Redesigning a minibinder against UDP-glucose 4-epimerase, one variant at a time

The target is UDP-glucose 4-epimerase, the enzyme that interconverts UDP-glucose and UDP-galactose; the chain used here may be only one domain of it. The binder is a minibinder of 89 residues. Structures and outcomes alike are computed, not measured, so every effect on binding below is a prediction read from models.

Target sequence: MAGAASPELSDAGVFNLVPMVFERLEAGEAPRVFGDDYPTPDGTCVRDYIHVQDIASAHLAAARRLDEAPKGTALTLNIGRGEGSSVREMVDRILKITGNEDVAPEVTARRAGDPARVVASADRIREELGWTARHGLDEMIDSAWQGWRHRRA

Starting binder sequence: MSSSYDIPIDMLREYLELLAALGLISEEERRRYFREALAMDPEELKRLFERLLLSFVRRSRSRRYRIEIEFEGGGFLPEGATITAERLQ

The predicted pose of the binder on its target:
Amino acid sequence: MAGAASPELSDAGVFNLVPMVFERLEAGEAPRVFGDDYPTPDGTCVRDYIHVQDIASAHLAAARRLDEAPKGTALTLNIGRGEGSSVREMVDRILKITGNEDVAPEVTARRAGDPARVVASADRIREELGWTARHGLDEMIDSAWQGWRHRRA
Amino acid sequence: MSSSYDIPIDMLREYLELLAALGLISEEERRRYFREALAMDPEELKRLFERLLLSFVRRSRSRRYRIEIEFEGGGFLPEGATITAERLQ
Repeated sequence: MAGAASPELSDAGVFNLVPMVFERLEAGEAPRVFGDDYPTPDGTCVRDYIHVQDIASAHLAAARRLDEAPKGTALTLNIGRGEGSSVREMVDRILKITGNEDVAPEVTARRAGDPARVVASADRIREELGWTARHGLDEMIDSAWQGWRHRRA
Repeated sequence: MSSSYDIPIDMLREYLELLAALGLISEEERRRYFREALAMDPEELKRLFERLLLSFVRRSRSRRYRIEIEFEGGGFLPEGATITAERLQ
């Protein structure tokens, strides 16, 4: 339920790369990269990051699609940009956007259970819903940073 | 200081209309949310939109639809997501 002081936003943010980096920087500490020996182009994990506005537009597109569909229609689709970004790339972008380019990330041991790469095709959601992600990484990081600063101010 | 994006008021309007059409909020609630949003500064508007999204998009259900979004990560930058959408009536 939307409301004042949602606990889910606070707790969930601690376990994701972007808020973890923000928290380290706020504490005056270097962000950590958990492993750089994965079988990926730069050795760090690869993920498909997605903007919350793109999540909302996909939700809207799904509802509109179902409104025209016969009873019993069921779709399971990936929401994503269909493009991978590495942890090192994301950390470097965060440091630039937050004005912390002089900070060097600390590489530490892998976290247990982190897959090397999680990127799924966005072809089906485009085909089924006519939907495509519209926001890039810098927009996503900047919006997350503005939300972080507003919440903690 | 300046943001690289703002939440367009038209996007919020469309999303509120969707929530009301799905029966997740009443017509009175839709009008109240939008009226409140018109008085908000851009950062307050972003916070409202993102709270509505997280409250309803992860799981929404009405007589006609079930739509669930499951994703890794919280906050404002998910690390991938799956949408399950079913027409019930």

The target site combines a helical face, an exposed strand and nearby loops. The helical face includes target Gln53, Ala56, His59, Leu60, Ala63 and Leu66, mostly greasy with a few polar groups. The strand runs from Gly72 to Asn78, and around it lie Val18, Tyr49, Met140 and Ala144. The starting binder lays its first helix and part of its third on the helical face, pairs its second strand with the target strand, and reaches the surrounding pocket with a loop at residues 76 to 81. This design is the first incumbent, and each variant is compared with the incumbent of its moment.

The first variant carries p.Glu14Val, on the binder's first helix, where Glu14 forms a salt bridge with target Arg64. By the score it is level with the incumbent, which stays. Val14 has no steady target contact and the modelled pose shifts. Valine cannot replace the lost charge pair, so that pair probably contributes little here.

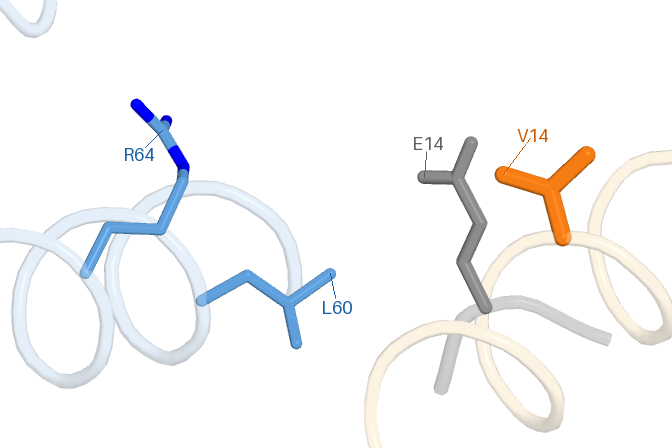
Close-up of p.Glu14Val with target Leu60 and Arg64; the old side chain is gray, the new one orange and the target's residues blue. Here and below, any dashes link polar atoms that lie close in one sampled model; the text counts only contacts that most of the models share.

Next come three swaps together: p.Leu18Phe, p.Leu52Gln and p.Pro78Gly. Leu18 touches target Leu60 and Ala63, Leu52 has no steady contact, and Pro78, in the loop, rests against Ile50 and Ile55 while its backbone bonds to Ile50. The variant is inferior by the score and is not carried forward. Phe18 now meets His59 and Leu60, and Gly78 keeps only the backbone bond. Lost nonpolar surface at 78 may contribute, but the swaps are not separated.

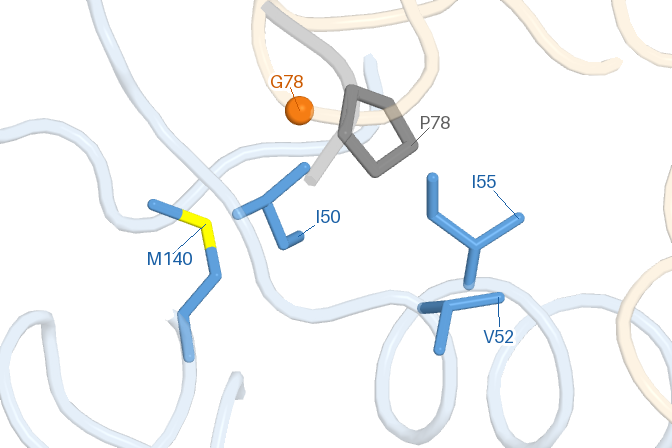
Close-up of p.Pro78Gly with target Ile50, Val52, Ile55 and Met140.

The variant p.Met11Asp alters the first helix, where Met11 lies against target Gln53 and Ser57. It scores about the same, and the incumbent stays. Asp11 forms a salt bridge with target Arg134, an attraction of opposite charges that may offset the lost methionine contacts.

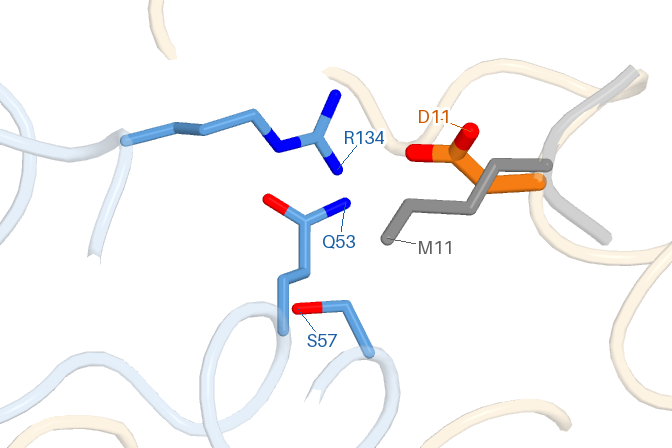
Close-up of p.Met11Asp with target Gln53, Ser57 and Arg134.

In the loop, p.Phe76Leu replaces a ring that sits on target Ala144 and Gly147. Predicted binding is essentially unchanged, so the incumbent holds. Leu76 makes only marginal contact with Leu9, Val52 and Arg151, and the neighbouring Leu77 loses Tyr49. The aromatic ring does not seem essential at this stage.

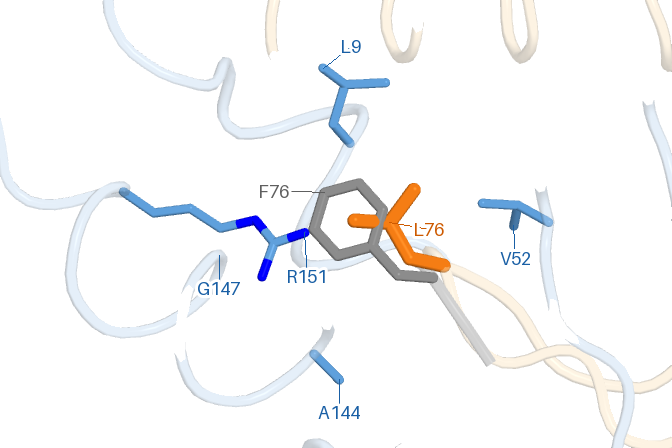
Close-up of p.Phe76Leu with target Leu9, Val52, Ala144, Gly147 and Arg151.

Near the binder's C-terminus, p.Leu88Met exchanges one nonpolar side chain for another at a position that only grazes target Lys71. The two designs are on a par by the score, and the incumbent remains. Met88 grazes Lys71 just as lightly, which fits a position at the margin of the interface.

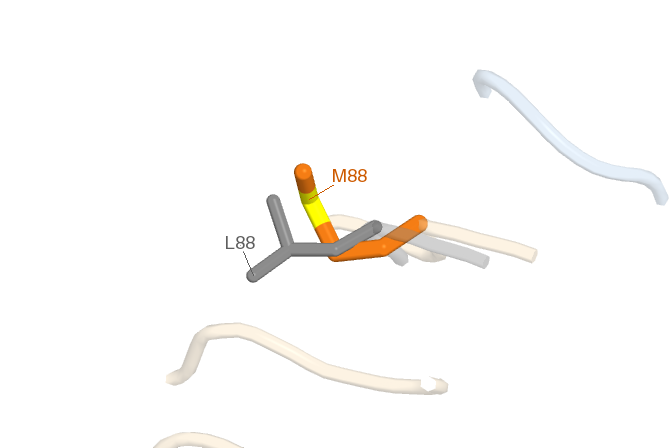
Close-up of p.Leu88Met, with no target residue close enough to be drawn.

Another triple variant joins p.Leu18Phe with p.Leu52Met and p.Glu72Lys. Leu18 again touches target Leu60 and Ala63, while Leu52 and Glu72 have no steady contact. No clear change in binding is predicted, and the incumbent is kept. Phe18 reaches His59, Leu60 and Ala63, Met52 still touches nothing steadily, and Lys72 only brushes Asn78. The larger ring appears tolerable in this company, though its own effect is not isolated.

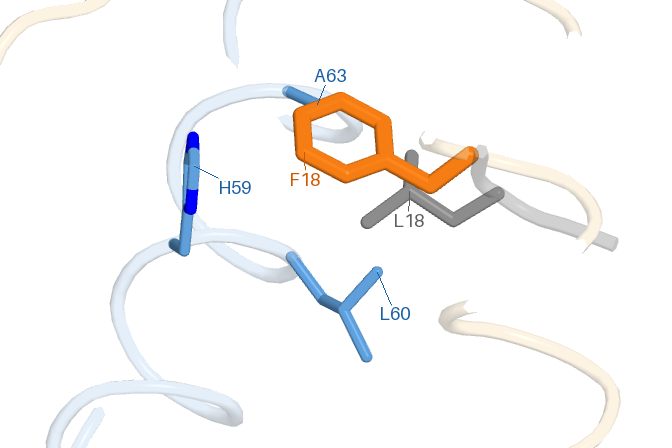
Close-up of p.Leu18Phe with target His59, Leu60 and Ala63.

The variant p.Arg87Glu reverses a charge on the second strand. Arg87's side chain bonds to the backbone of target Leu66, Asp67 and Ala69 and lies along Leu66, Pro70 and Lys71, while its own backbone pairs with Gly72 and Thr73. The swap is predicted to impair binding severely, and it is dropped. The model no longer places the binder dependably, so there are no new contacts to interpret. Placing a negative charge near target Asp67, where a positive one sat, is a likely part of the problem.

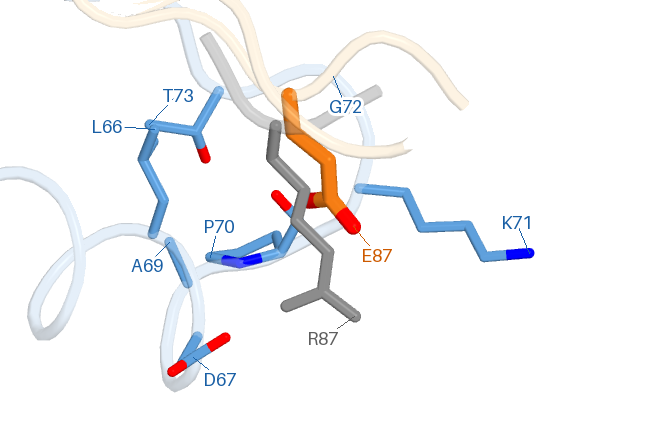
Close-up of p.Arg87Glu with target Leu66, Asp67, Ala69, Pro70, Lys71, Gly72 and Thr73.

On the third helix, p.Glu44Arg reverses the charge of a residue with no steady target contact. The score barely distinguishes it from the incumbent, which stays. Arg44 finds no steady partner either, consistent with a position outside the working interface.

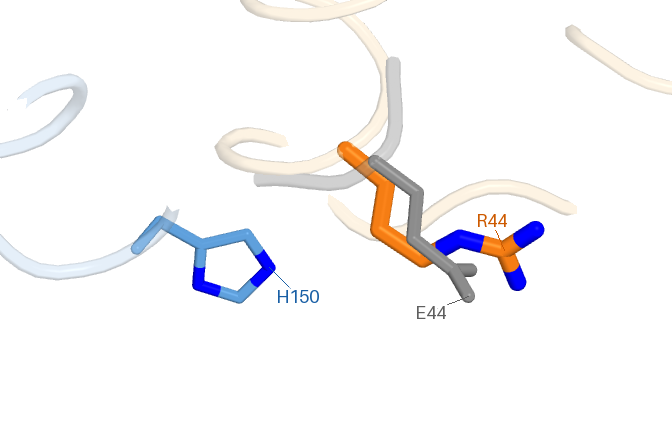
Close-up of p.Glu44Arg with target His150.

Three swaps then arrive together: p.Arg47His, p.Leu53Asn and p.Leu88Gln. Arg47 hydrogen-bonds to target His150, Leu53 sits against Val52 and Ala56, and Leu88 grazes Lys71. The variant is predicted to impair binding, and the incumbent stands. His47 and Asn53 have no steady contacts, Gln88 still only grazes Lys71, and the pose shifts. Polar asparagine is probably a poor match for the nonpolar surface at 53, but the blame cannot be apportioned.

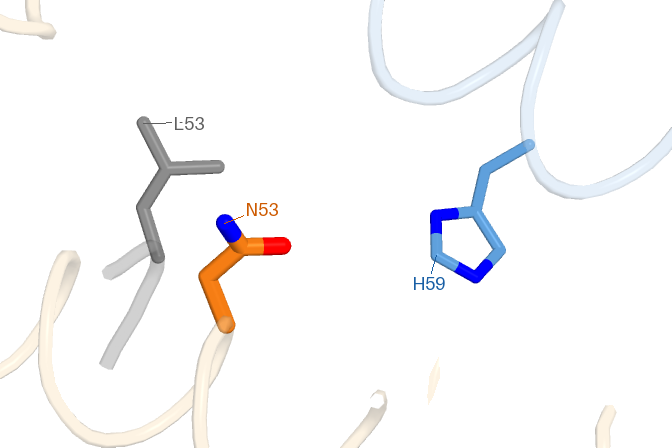
Close-up of p.Leu53Asn with target His59, the old binder laid onto the new pose.

The next variant combines p.Arg64Glu, p.Glu72Met and p.Pro78Ala. Binder Arg64 forms a salt bridge with target Asp67, Glu72 has no steady contact, and Pro78 has the contacts already described. The result is a draw by the score, so nothing is carried forward. Glu64 loses the salt bridge, as its like charge would suggest; Met72 gains Phe15, and Ala78 keeps the backbone bond to Ile50. The gain at 72 may balance losses elsewhere, but the combination cannot show it.

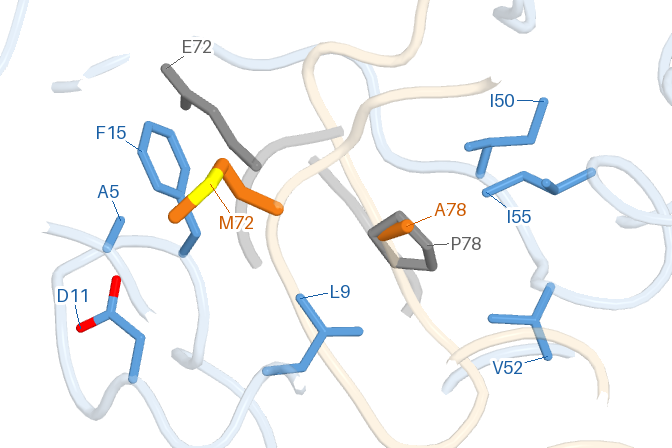
Close-up of p.Pro78Ala and p.Glu72Met with target Ala5, Leu9, Asp11, Phe15, Ile50, Val52 and Ile55.

A further trio is p.Phe49Trp, p.Phe56Tyr and p.Ile67Met. Phe49 touches target Gln53 and Ala56, Phe56 grazes His59, and Ile67 nestles among His59, Ala62, Ala63 and Leu66. Predicted binding stays about level, and so does the incumbent. Trp49 keeps Ala56 but not Gln53, Tyr56 still grazes His59, and Met67 loses only Leu66. All three swaps preserve broadly similar side chains, which may be why so little changes.

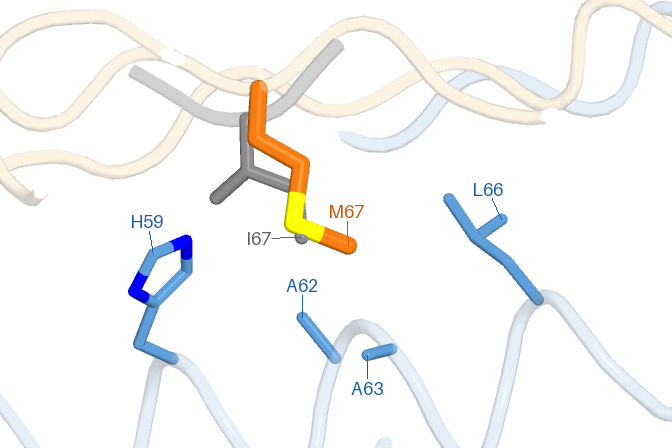
Close-up of p.Ile67Met with target His59, Ala62, Ala63 and Leu66.

The variant p.Leu53Met returns to the third helix, where Leu53 contacts target Val52 and Ala56. It is superior by the score and becomes the new incumbent. Met53 keeps both contacts and adds Ile55, while elsewhere Lys46 bonds to Gln146 and Phe76 gains Val18 and Trp148. A longer nonpolar side chain plausibly covers more of this greasy patch.

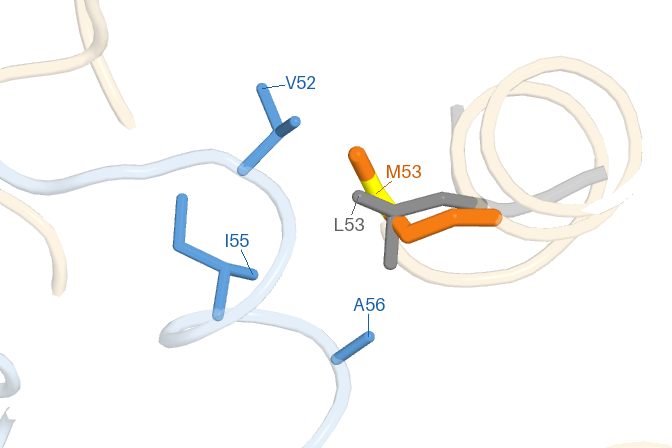
Close-up of p.Leu53Met with target Val52, Ile55 and Ala56.

On this new background, p.Tyr15Phe removes a single hydroxyl from the first helix. Tyr15 touches target Ala56, His59 and Leu60 and hydrogen-bonds to His59. The variant is inferior by the score, and the incumbent is retained. Phe15 has no steady target contact, even though the ring remains. Losing the hydrogen bond is the likeliest cause.

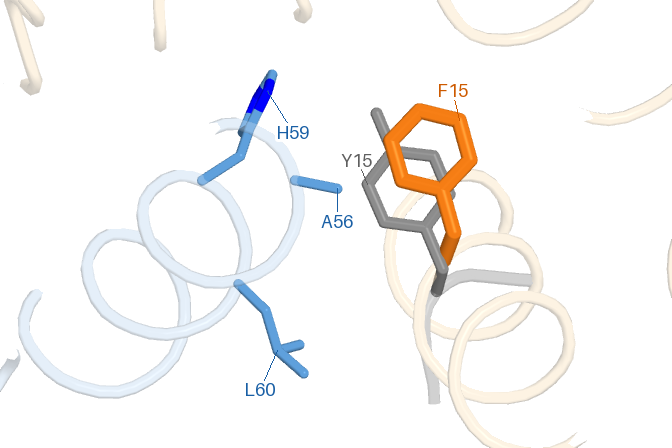
Close-up of p.Tyr15Phe with target Ala56, His59 and Leu60.

The same tyrosine, with the same contacts, is replaced in p.Tyr15Ser. This swap too is predicted to impair binding, and it goes no further. Ser15 makes no steady contact and the pose shifts. Serine has a hydroxyl but no ring, so the two variants together suggest that position 15 needs both.

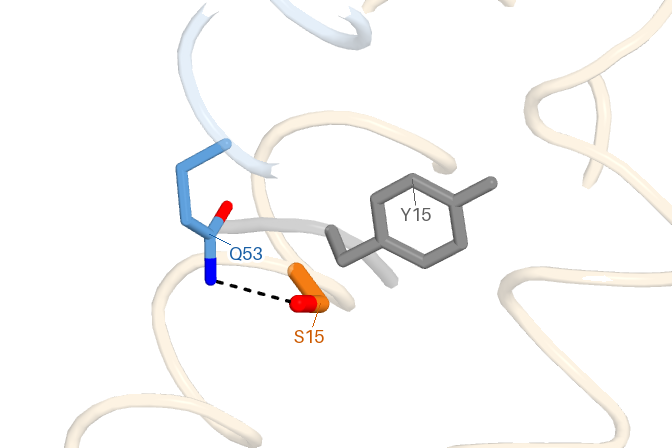
Close-up of p.Tyr15Ser with target Gln53, the old binder laid onto the new pose.

Three swaps follow as a set: p.Leu18Gly, p.Leu22Met and p.Leu77Ile. Leu18 touches target His59, Leu60 and Ala63, Leu22 grazes His59, and Leu77 sits among Val18, Tyr49 and Met140. The set is far superior by the score, and all three swaps enter the incumbent. Gly18 merely skims Leu60, but Met22 now contacts His59 and Ala63, and Ile77 keeps its neighbours while adding Ile141 and Ala144. Lys46 also moves its hydrogen bonding from Gln146 to Ser143. Nonpolar contact regained at 22 and 77 may outweigh the loss at 18, but no variant isolates any of the three.

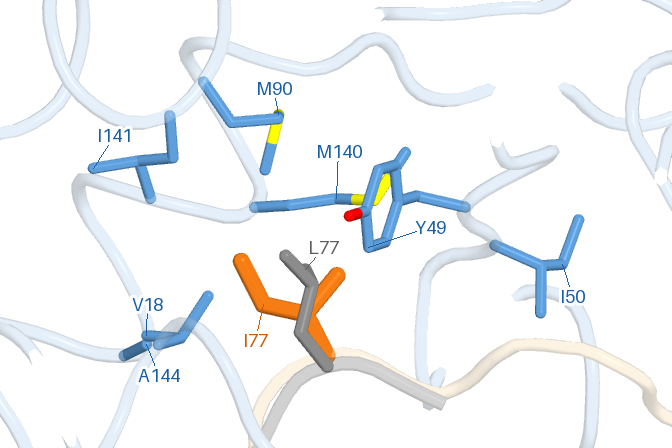
Close-up of p.Leu77Ile with target Val18, Tyr49, Ile50, Met90, Met140, Ile141 and Ala144.

The variant p.Ile83Met changes the second strand, where Ile83 covers target Leu77 and Ile79 and its backbone pairs with Leu77. It is predicted to impair binding, and the incumbent is unchanged. Met83 keeps the backbone pairing and Ile79, gains Ala62 and loses the side-chain contact with Leu77. The longer, more flexible side chain may simply fit less well.

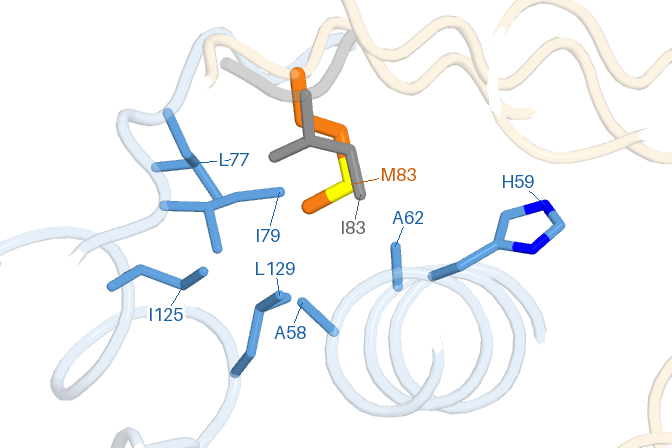
Close-up of p.Ile83Met with target Ala58, His59, Ala62, Leu77, Ile79, Ile125 and Leu129.

Two residues along the strand, p.Ala85Val enlarges a small side chain that touches target Leu66 while its backbone pairs with Leu75. The variant is inferior by the score and is left behind. Val85 keeps both interactions and even adds side-chain contact with Leu75, so the contacts do not explain the loss; the added bulk may be unwelcome.

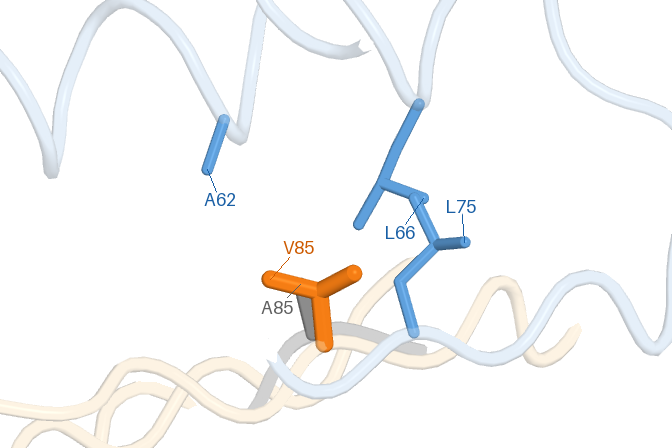
Close-up of p.Ala85Val with target Ala62, Leu66 and Leu75.

The best design overall is therefore the incumbent carrying p.Leu18Gly, p.Leu22Met, p.Leu53Met and p.Leu77Ile, far superior to the starting binder by the score.

Final binder sequence: MSSSYDIPIDMLREYLEGLAAMGLISEEERRRYFREALAMDPEELKRLFERLMLSFVRRSRSRRYRIEIEFEGGGFIPEGATITAERLQ

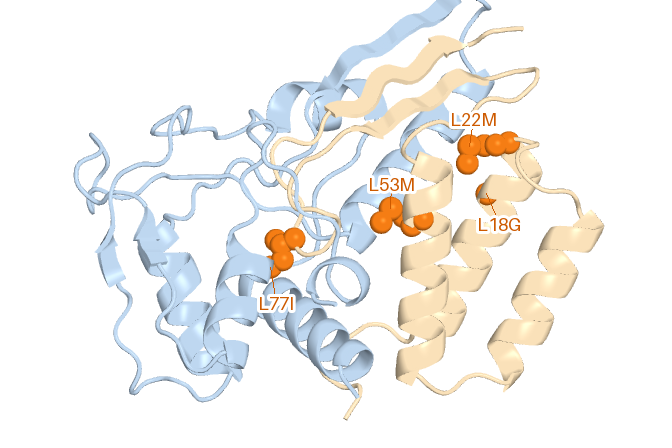
The whole final complex, with the target pale blue, the binder pale orange and the side chains that differ from the start shown as orange spheres.

What the predictions favor is a binder that pairs with the target strand and covers the greasy helical face beside it. On the binder's second strand, position 87 wants arginine, close to target Asp67 and the nearby backbone; a negative charge there should be avoided. Position 85 favors small alanine over valine, and position 83 favors isoleucine over methionine. On the first helix, position 15 wants tyrosine, with both its ring and its hydroxyl, facing target His59. On the third helix, position 53 wants a long nonpolar side chain: methionine does better than leucine, and asparagine appears only in a variant that loses ground.

Other lessons are looser. Methionine at 22 and isoleucine at 77 suit their nonpolar surroundings in the final model, and glycine at 18 is accepted beside them, but those swaps are tested only as a set. Proline at 78 is best kept, since glycine appears in an inferior variant, although alanine passes in another mixture. Positions 14, 44 and 88 tolerate the single swaps tried, as do 11 and 76 on the starting background, so they look like poorer places to seek large gains.